Client: The target is small ribosomal subunit protein bS6 from an unclassified Candidatus Melainabacteria organism. Its site mixes acidic and basic side chains with hydrophobic patches across a helix and several strands. How does an antibody Fv cover the greasy parts while satisfying both kinds of charge?

Target: MQKAPVKNLYEALIIIKPNLSDDDIEKNISQVESAIKNYGGNIVRIEEPVRRKFTHKIKSFKEGYYISFLFNAPPESPNTLKRTLIISDDVLRHVVLRREN

Starting Fv: VH: EVQLQQSGAELARPGASVKLSCKASGYTFTYHSIQWVKQRPGQGLEWIGAISPINGDTRYIQNFKGKATLTADKSSSTAYMQLSSLASEDSAVYYCARQPSYTGGGIDGYWGQGTSVTVSS VL: DIVMTQSPASLSMAIGEKVTIRCITSTDVSYLLNWYQQKPGEPPKLLISETTKLAPGVPSRFSSSGYGTDFVFTIENMLSEDVADYYCLQIYYDTNTFGGGTKLEIK

Predicted starting complex, target first:
Amino acid sequence: MQKAPVKNLYEALIIIKPNLSDDDIEKNISQVESAIKNYGGNIVRIEEPVRRKFTHKIKSFKEGYYISFLFNAPPESPNTLKRTLIISDDVLRHVVLRREN
Amino acid sequence: EVQLQQSGAELARPGASVKLSCKASGYTFTYHSIQWVKQRPGQGLEWIGAISPINGDTRYIQNFKGKATLTADKSSSTAYMQLSSLASEDSAVYYCARQPSYTGGGIDGYWGQGTSVTVSS
Amino acid sequence: DIVMTQSPASLSMAIGEKVTIRCITSTDVSYLLNWYQQKPGEPPKLLISETTKLAPGVPSRFSSSGYGTDFVFTIENMLSEDVADYYCLQIYYDTNTFGGGTKLEIK
């Protein structure tokens, strides 16, 4: 039996609305975590949310919470994760990049 | 100050079960997974499993599936490990430890003091 | 489960000497490997996270390098307080694995 494909290391940075309760922030984190896991990914680290001002407004907001996810996953996972993030009402921006040493 | 306070020593008979606790304080409990580590006398460290308090997700090393059951109670900021069908090889010190974020692997340097479990025949 | 091979199992070194401990993983774990120190009667203490990040308060004589499957932990200029057991831990997968440990003693 052939072994599963090698997983790659990725970083996802999401920016969510600034006017969220702590419970809503946790829900967003859990949704991203679940998306990563559904396609065979593992979370390495999720950084604490950091509130930062934007240089330019994003969807009429002047700031947002930045949350970084470090994870390993199959090569198709970034596209699946981006689809989940695009339809999320709370997510203002996202970037998914492959991490190399 | 981050603290993980573990429950006291357990003495049990073969075939019994024990439930160990790990009470967290000094941080937001749901922001960090809790993992468990076994150490038999004079032996090395064995990683058992982890629980993510935010959603209750668990993961276990193969050797501990069916032996250990991890749960967490957000309202008391306490993680639990139940050990079932105790045998002499389960006699050990059991540590809880905090992971560096909501979930994921690793230990960020905060450990409980350990709970000794002794299984006597 | 991933197999972690740590060597040597025990090591005797004189004060001031360089200590070298190796950790070999059965599958690729990228840079995601931690090192821990444990003294008798105490819980383990994090020394190095993610191969190269010294934990707060850890002296710079401790270091580590490696990538993928082959990792090296180093203590420059061994001191008597460095007598302890040392463990590597892979943190790449959703389950983690410790190496077998290395007992470090004064010669």
């Amino acid at each position: 039996m052939q072994k599963a494909p090698v997983k790659n290391l990725y970083e996802a940075l999401i920016i969510i609305k600034p006017n969220l309760s702590d419970d809503d922030i946790e829900k967003n984190i859990s949704q991203v975590e679940s998306a990563i896991k559904n396609y065979g990914g593992n979370i390495v680290r999720i950084e604490e949310p950091v509130r930062r001002k934007f240089t330019h407004k994003i969807k009429s907001f002047k700031e947002g919470y930045y949350i970084s996810f470090l994870f390993n996953a199959p090569p198709e996972s970034p596209n699946t994760l981006k689809r989940t993030l695009i339809i999320s009402d709370d997510v203002l921006r996202h970037v998914v990049l492959r991490r190399e040493n | 100050e981050v603290q993980l306070q573990q429950s006291g020593a357990e003495l049990a008979r073969p075939g019994a079960s024990v439930k160990l606790s790990c009470k967290a304080s000094g941080y937001t409990f749901t922001y960090h997974s809790i993992q468990w580590v076994k150490q038999r006398p004079g032996q090395g460290l064995e990683w058992i499993g982890a629980i993510s308090p935010i959603n209750g997700d668990t993961r276990y090393i193969q050797n501990f599936k069916g032996k250990a059951t991890l749960t967490a109670d957000k309202s008391s900021s306490t993680a639990y490990m139940q050990l079932s069908s105790l045998a002499s090889e389960d006699s050990a010190v059991y540590y809880c430890a905090r992971q560096p974020s909501y979930t994921g692997g690793g230990i960020d340097g905060y450990w409980g003091q350990g709970t000794s479990v002794t299984v006597s025949s | 489960d991933i197999v972690m091979t740590q060597s040597p199992a025990s090591l005797s070194m004189a004060i001031g000497e360089k200590v070298t401990i190796r950790c070999i993983t059965s599958t690729d774990v990228s840079y995601l490997l931690n090192w821990y120190q444990q003294k008798p009667g105490e819980p383990p203490k994090l020394l190095i996270s993610e191969t190269t990040k010294l934990a707060p308060g850890v002296p710079s004589r401790f270091s580590s390098s490696g990538y993928g499957t082959d990792f090296v932990f180093t203590i420059e200029n061994m001191l008597s307080e460095d007598v302890a057991d040392y463990y590597c831990l892979q943190i790449y997968y959703d389950t983690n694995t410790f190496g077998g440990g290395t007992k470090l003693e004064i010669k």

Consultant: We can take that substitution by substitution, numbering each chain sequentially rather than by an antibody scheme. All structures and binding effects here come from computation, not measurement. Each step is compared with the parent, the best design so far.

Client: The first step is heavy-chain G104D with light-chain E50R/K53R/D94S. Gly104 grazes target Ile43 and Val44, Glu50 forms a salt bridge with target Arg45, Lys53 lies near that arginine, and Asp94 rests on target Asn42. True or false: this boosts affinity.

Consultant: False; predicted affinity falls sharply, and no reliable pose emerges. Two arginines facing target Arg45 could repel it, though any of the substitutions may contribute.

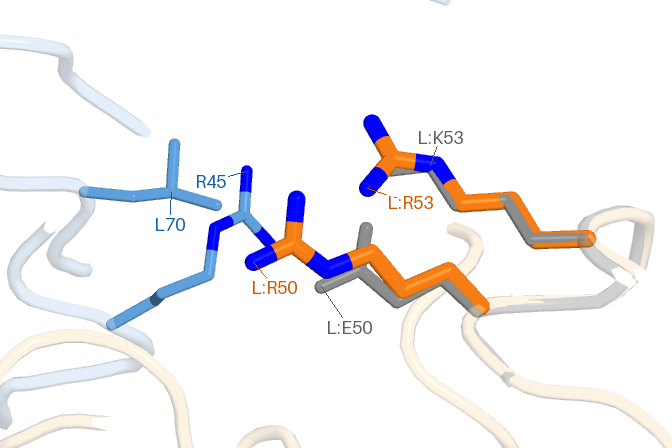
Light-chain E50R/K53R overlaid on the parent's pose near target Arg45 and Leu70, with old side chains gray, new ones orange and target residues blue. These views use one predicted model apiece and draw its polar contacts as dashes; the text counts only contacts that most of the models share.

Client: Heavy-chain Thr103, in CDR-H3, hydrogen-bonds to target Glu33 and touches Ile43; light-chain Ser30 skims target Leu9. Would heavy-chain T103R with light-chain S30N disrupt binding?

Consultant: No, it enhances predicted binding, and this becomes the parent. Arg103 forms a salt bridge with the target's helical Glu33 and a backbone hydrogen bond with its Ile46, while Asn30 still only skims Leu9. The arginine's contacts probably outweigh its closeness to target Lys37, but the substitutions are not separated.

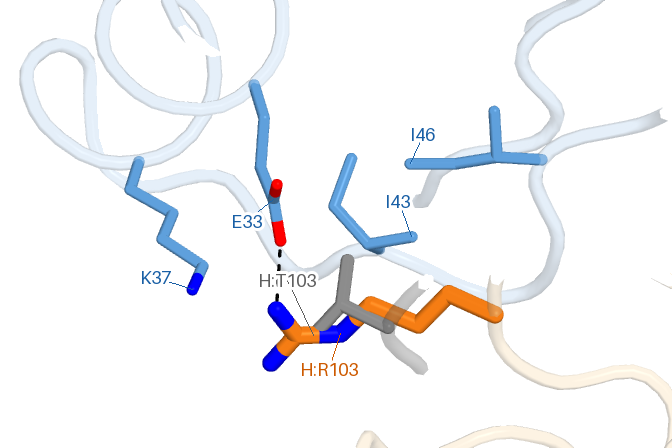
Heavy-chain T103R with target Glu33, Lys37, Ile43 and Ile46.

Client: Estimate the effect of heavy-chain S101T with light-chain L32T/Y92R/Y93N. Ser101 bonds to the target's Ile46 backbone, Leu32 sits against its Leu9, Val44 and Leu70, Tyr92 makes backbone bonds with its Asn42 and Asn72, and Tyr93 hardly makes contact.

Consultant: It likely impairs binding severely, leaving no dependable pose. A smaller, polar threonine in place of Leu32 may cover that hydrophobic patch poorly.

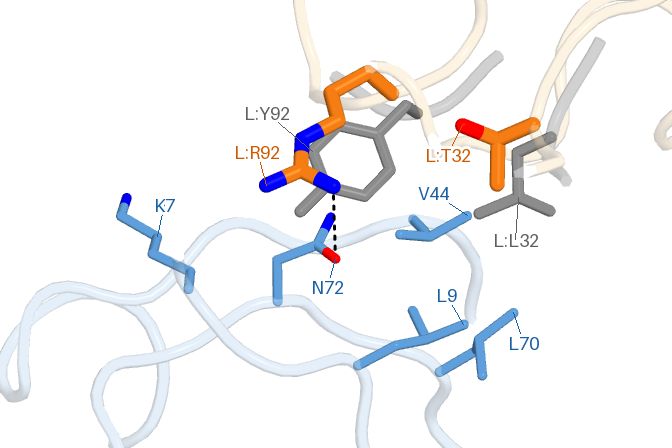
Light-chain Y92R/L32T with target Lys7, Leu9, Val44, Leu70 and Asn72.

Client: Briefly, what is the expected effect of heavy-chain Y102W/G104I? Tyr102 lies against target Ile29, Ile46, Glu48 and Pro49, and Gly104 brushes target Val44 and Arg45.

Consultant: It is expected to diminish binding greatly, and the complex cannot be placed with confidence. Both substitutions add bulk, which may crowd CDR-H3 against the target strand.

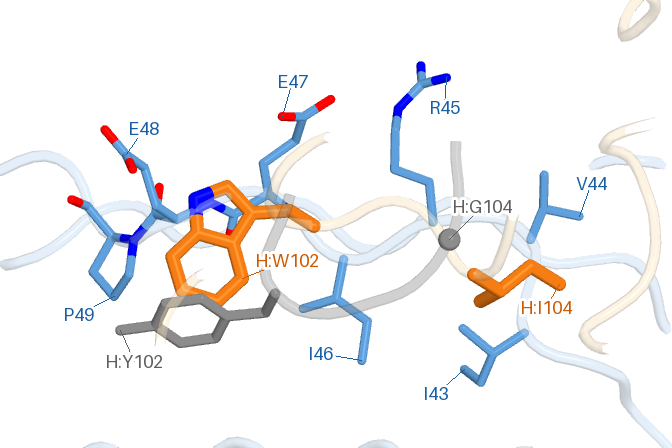
Heavy-chain Y102W/G104I overlaid on the parent's pose along target Ile43 to Pro49.

Client: Is binding gained or reduced with heavy-chain G105V and light-chain Y92H? Gly105 pairs its backbone with target Val44, and Tyr92 leans on target Asn72.

Consultant: Reduced, in the prediction. Val105 adds packing on Val44 and His92 adds a hydrogen bond to Asn72, but heavy-chain Ser101 loses its bond to the target's Ile46 backbone. The local gains may come at the cost of the loop's fit.

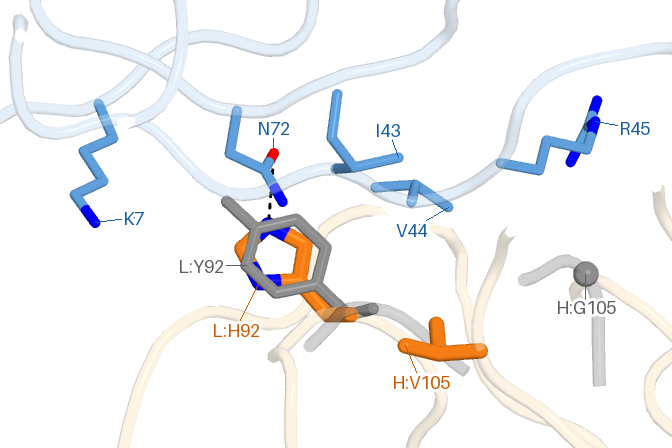
Light-chain Y92H and heavy-chain G105V with target Val44, Arg45 and Asn72.

Client: For heavy-chain Y31N with light-chain E50K, indicate the direction of any change. This Tyr31 touches target Glu48, and Glu50 still pairs with target Arg45.

Consultant: Steeply downward: modelled binding deteriorates, with no credible pose. As in the first step, a positive charge replaces Arg45's partner, a plausible cause, although losing the tyrosine could also matter.

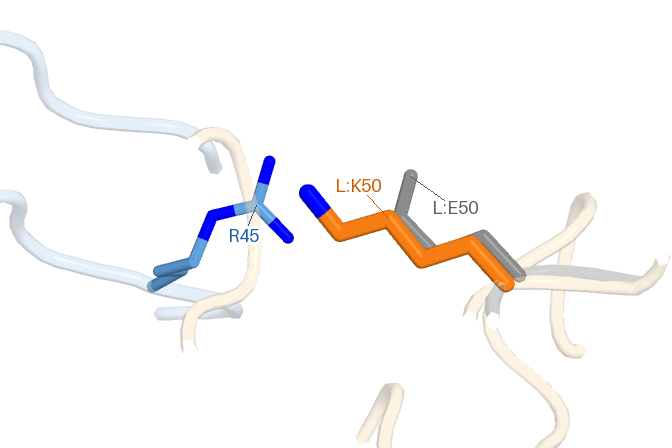
Light-chain E50K overlaid on the parent's pose beside target Arg45.

Client: True or false: heavy-chain Y31L/R103Y/G105W with light-chain N30M boosts affinity. Tyr31, Arg103 and Gly105 meet target Glu48, Glu33 and Val44 respectively, and Asn30 grazes target Leu9.

Consultant: False; computed affinity drops heavily and the pose is uncertain. The salt bridge to Glu33 cannot survive, and tryptophan may not fit where glycine approaches the strand.

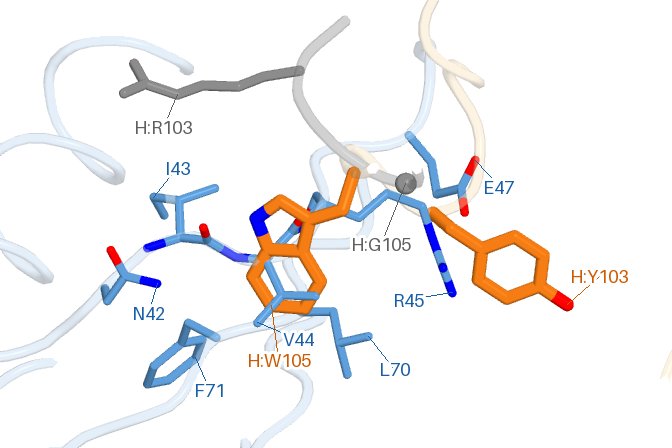
Heavy-chain R103Y/G105W overlaid on the parent's pose near target Val44, Arg45 and Leu70.

Client: Would heavy-chain I54N/R103W disrupt binding? Ile54, in CDR-H2, rests on target Glu26, while Arg103 contacts target Glu33, Ile43 and Ile46.

Consultant: Yes, predicted binding is badly disrupted, with no trustworthy pose. A rigid, neutral ring seems a poor substitute for the flexible, charged arginine, though Ile54's packing may be missed too.

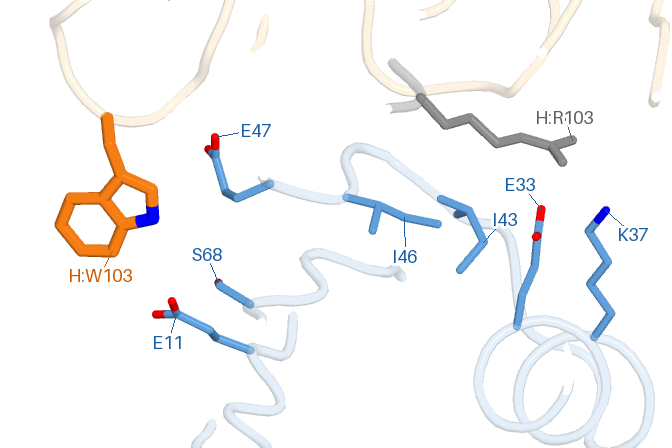
Heavy-chain R103W overlaid on the parent's pose near target Glu33, Lys37, Ile43 and Ile46.

Client: Estimate what heavy-chain Y102V with light-chain Y92F does. Tyr102 spans target Ile29, Ile46, Glu48 and Pro49; Tyr92 engages target Asn42 and Asn72.

Consultant: It likely improves binding, and both substitutions carry forward. Val102 keeps the backbone bond and packing with Ile46, and Phe92 lies on target Val44 and Asn72. Heavy-chain Tyr31 now reaches target Pro49, and heavy-chain framework Lys74 pairs with target Glu26. A smaller residue at 102 may let the heavy chain settle better.

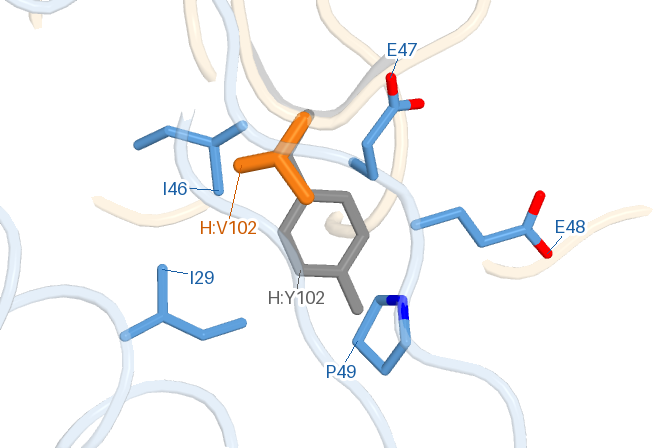
Heavy-chain Y102V with target Ile29, Ile46, Glu48 and Pro49.

Client: What is the expected effect of heavy-chain P100I with light-chain D94E? Neither old residue holds a steady contact in this parent.

Consultant: It is expected to diminish binding. Ile100 stays clear of the target, and Glu94 only brushes target Asn42 and Ile43. The contacts do not explain the decline.

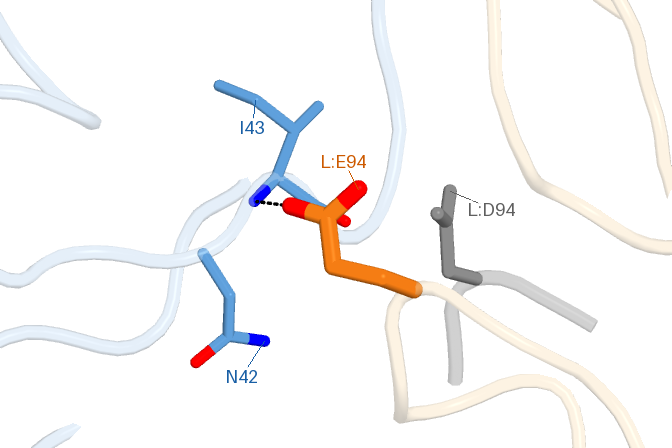
Light-chain D94E beside target Asn42 and Ile43.

Client: Is binding gained or reduced with heavy-chain G104D/G106K/I107V and light-chain D94E? Gly104 skims target Val44 and Arg45; the others have no lasting contact.

Consultant: Gained, by prediction, giving a new parent with a shifted pose. Asp104 forms a salt bridge with target Arg52, Glu94 rests on target Asn42, and heavy-chain Tyr31 meets target Ile25 and Ile29. Lys106 and Val107 make no steady contact, and heavy-chain Ser101 and Val102 release target Ile46. G104D and D94E each appeared in a losing variant earlier, so their value probably depends on context.

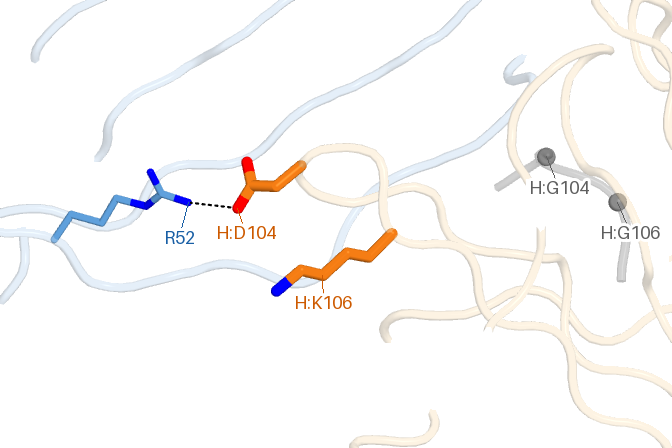
Heavy-chain G104D/G106K near target Arg52, with the old binder overlaid on the new pose.

Client: Which way does binding move with heavy-chain T30K and light-chain N30W? Thr30 hydrogen-bonds to target Glu26, and Asn30 lies on target Leu9.

Consultant: No directional change is predicted, so the parent stays. Lys30 makes a salt bridge with Glu26, and Trp30 covers target Lys7 and Leu9. Trading one polar contact for another may gain little.

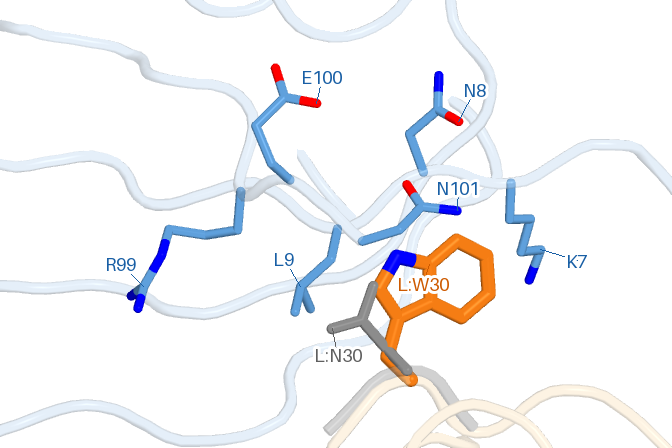
Light-chain N30W with target Lys7, Asn8, Leu9 and Arg99.

Client: True or false: heavy-chain I54S with light-chain Y31L/F92L/E94A boosts affinity. Ile54 touches target Glu26 and Ile29, Tyr31 target Leu9, Phe92 target Leu9 and Asn72, and Glu94 target Asn42.

Consultant: False; predicted affinity stays about level, and nothing is kept. Ser54 hydrogen-bonds to target Glu33, Leu92 makes a backbone bond with Asn42, Ala94 still touches Asn42, and Leu31 leaves Leu9. New bonds may offset lost packing.

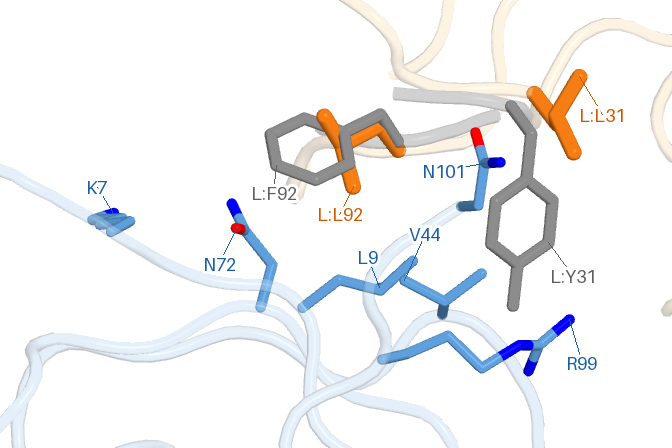
Light-chain F92L/Y31L with target Leu9, Asn72, Arg99 and Asn101.

Client: Would heavy-chain S101K with light-chain E50Y disrupt binding? Ser101 now hydrogen-bonds to target Glu47, and Glu50 retains its bridge to target Arg45.

Consultant: Yes, modelled binding suffers greatly. Tyr50 rests on target Leu70, and Lys101 lies against Arg45. That arginine loses an acidic partner and gains a positive neighbor, the probable penalty.

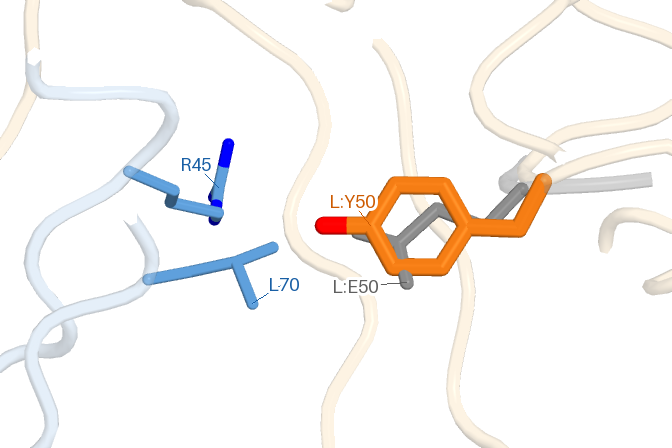
Light-chain E50Y with target Arg45 and Leu70.

Client: Estimate the effect of heavy-chain R103H with light-chain N30D. Since the shift, Arg103 lies along target Glu47 and Val50 and bonds to the Glu48 backbone; Asn30 touches target Leu9.

Consultant: It likely impairs binding. His103 scarcely reaches Glu47, Asp30 only grazes Leu9, and heavy-chain Asp104 loses target Arg52. Histidine may be too short to do the arginine's job.

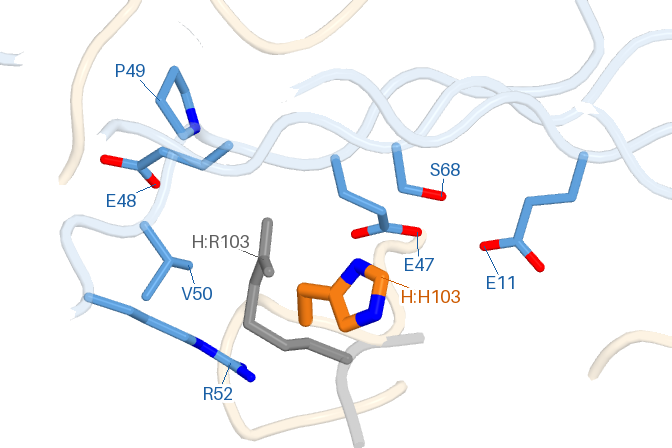
Heavy-chain R103H with target Glu47, Glu48, Val50 and Arg52.

Client: What should I expect from heavy-chain P100I with light-chain F92L? Pro100 brushes target Arg45, and Phe92 sits on target Leu9 and Asn72.

Consultant: Enhanced binding is expected, and this becomes the parent. Leu92 touches Asn72 and makes a backbone bond with target Asn42, while Ile100 still only brushes Arg45. Heavy-chain Gln99 switches its bond from the target's Val44 backbone to Ile46's, and light-chain Tyr31 bonds to target Arg99, though the bridge to target Arg52 is lost. Neither substitution won in its earlier combination, so a joint adjustment of the loops seems plausible.

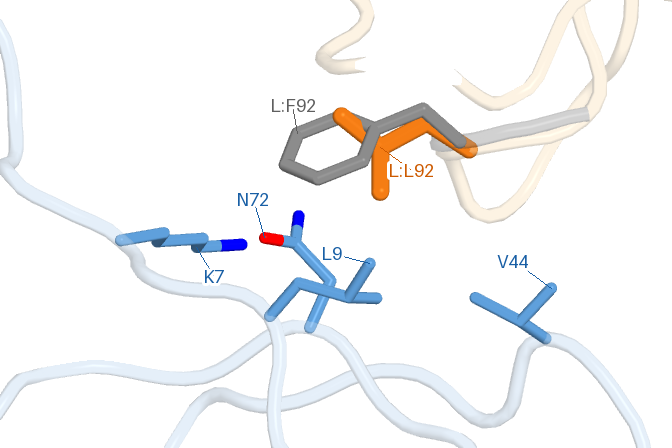
Light-chain F92L with target Lys7, Leu9, Val44 and Asn72.

Client: Is binding gained or reduced with heavy-chain V102I and light-chain Y31E? Val102 contacts target Arg45 and Glu47; Tyr31 covers target Leu9, Glu100 and Asn101 and bonds to Arg99.

Consultant: Neither; predicted binding is essentially unchanged, and the parent stands. Ile102 repeats valine's contacts, and Glu31 forms a salt bridge with Arg99, perhaps compensating for the ring's lost packing.

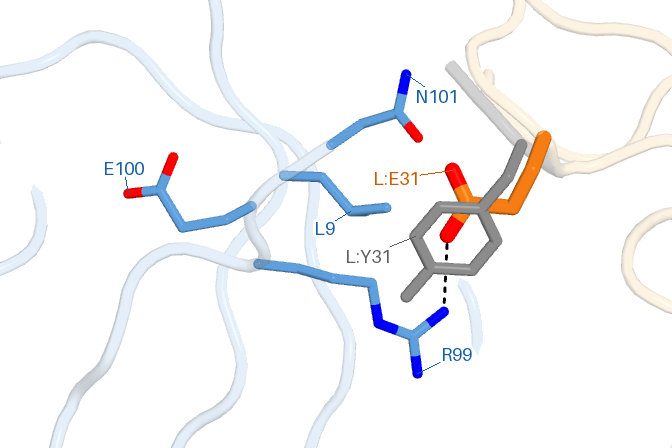
Light-chain Y31E with target Leu9, Arg99, Glu100 and Asn101.

Client: Which design is best overall?

Consultant: The one carrying heavy-chain P100I/Y102V/T103R/G104D/G106K/I107V and light-chain S30N/Y92L/D94E. It has a confidently modelled interface and is predicted to bind far better than the start.

Its sequence: VH: EVQLQQSGAELARPGASVKLSCKASGYTFTYHSIQWVKQRPGQGLEWIGAISPINGDTRYIQNFKGKATLTADKSSSTAYMQLSSLASEDSAVYYCARQISVRDGKVDGYWGQGTSVTVSS VL: DIVMTQSPASLSMAIGEKVTIRCITSTDVNYLLNWYQQKPGEPPKLLISETTKLAPGVPSRFSSSGYGTDFVFTIENMLSEDVADYYCLQILYETNTFGGGTKLEIK

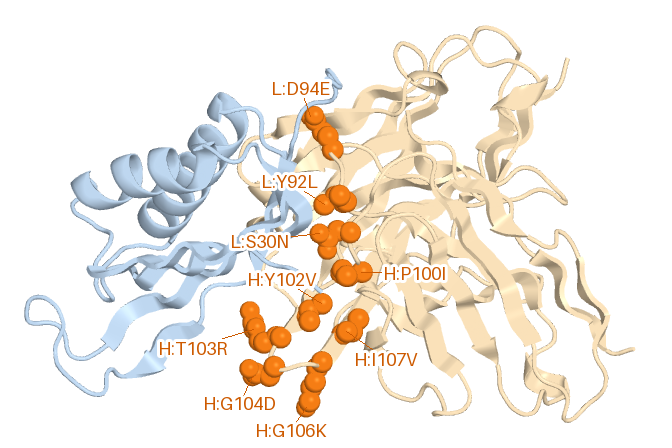
The final complex, with the target pale blue, the binder pale orange and side chains that differ from the start as orange spheres.

Client: What does this target want from a binder?

Consultant: The predictions favor an acid at light-chain 50 facing target Arg45, and a hydrophobic side chain such as light-chain Leu32 over target Leu9, Val44 and Leu70. Light-chain 92 suits leucine or phenylalanine beside target Asn72. In the heavy chain, Gln99, Ser101, Val102 and Arg103 hydrogen-bond along target Ile46 to Glu48, with a branched aliphatic residue favored at 102 and arginine at 103. Heavy-chain Tyr31 and Ile54 cover target Ile29, while heavy-chain Lys74 and Asp57 balance target Glu26 and Lys37.

The predictions argue against extra positive charge near target Arg45, rings at heavy-chain 103 and bulky hydrophobic residues at heavy-chain 104 or 105. Every substitution came with others, so these preferences remain inferences.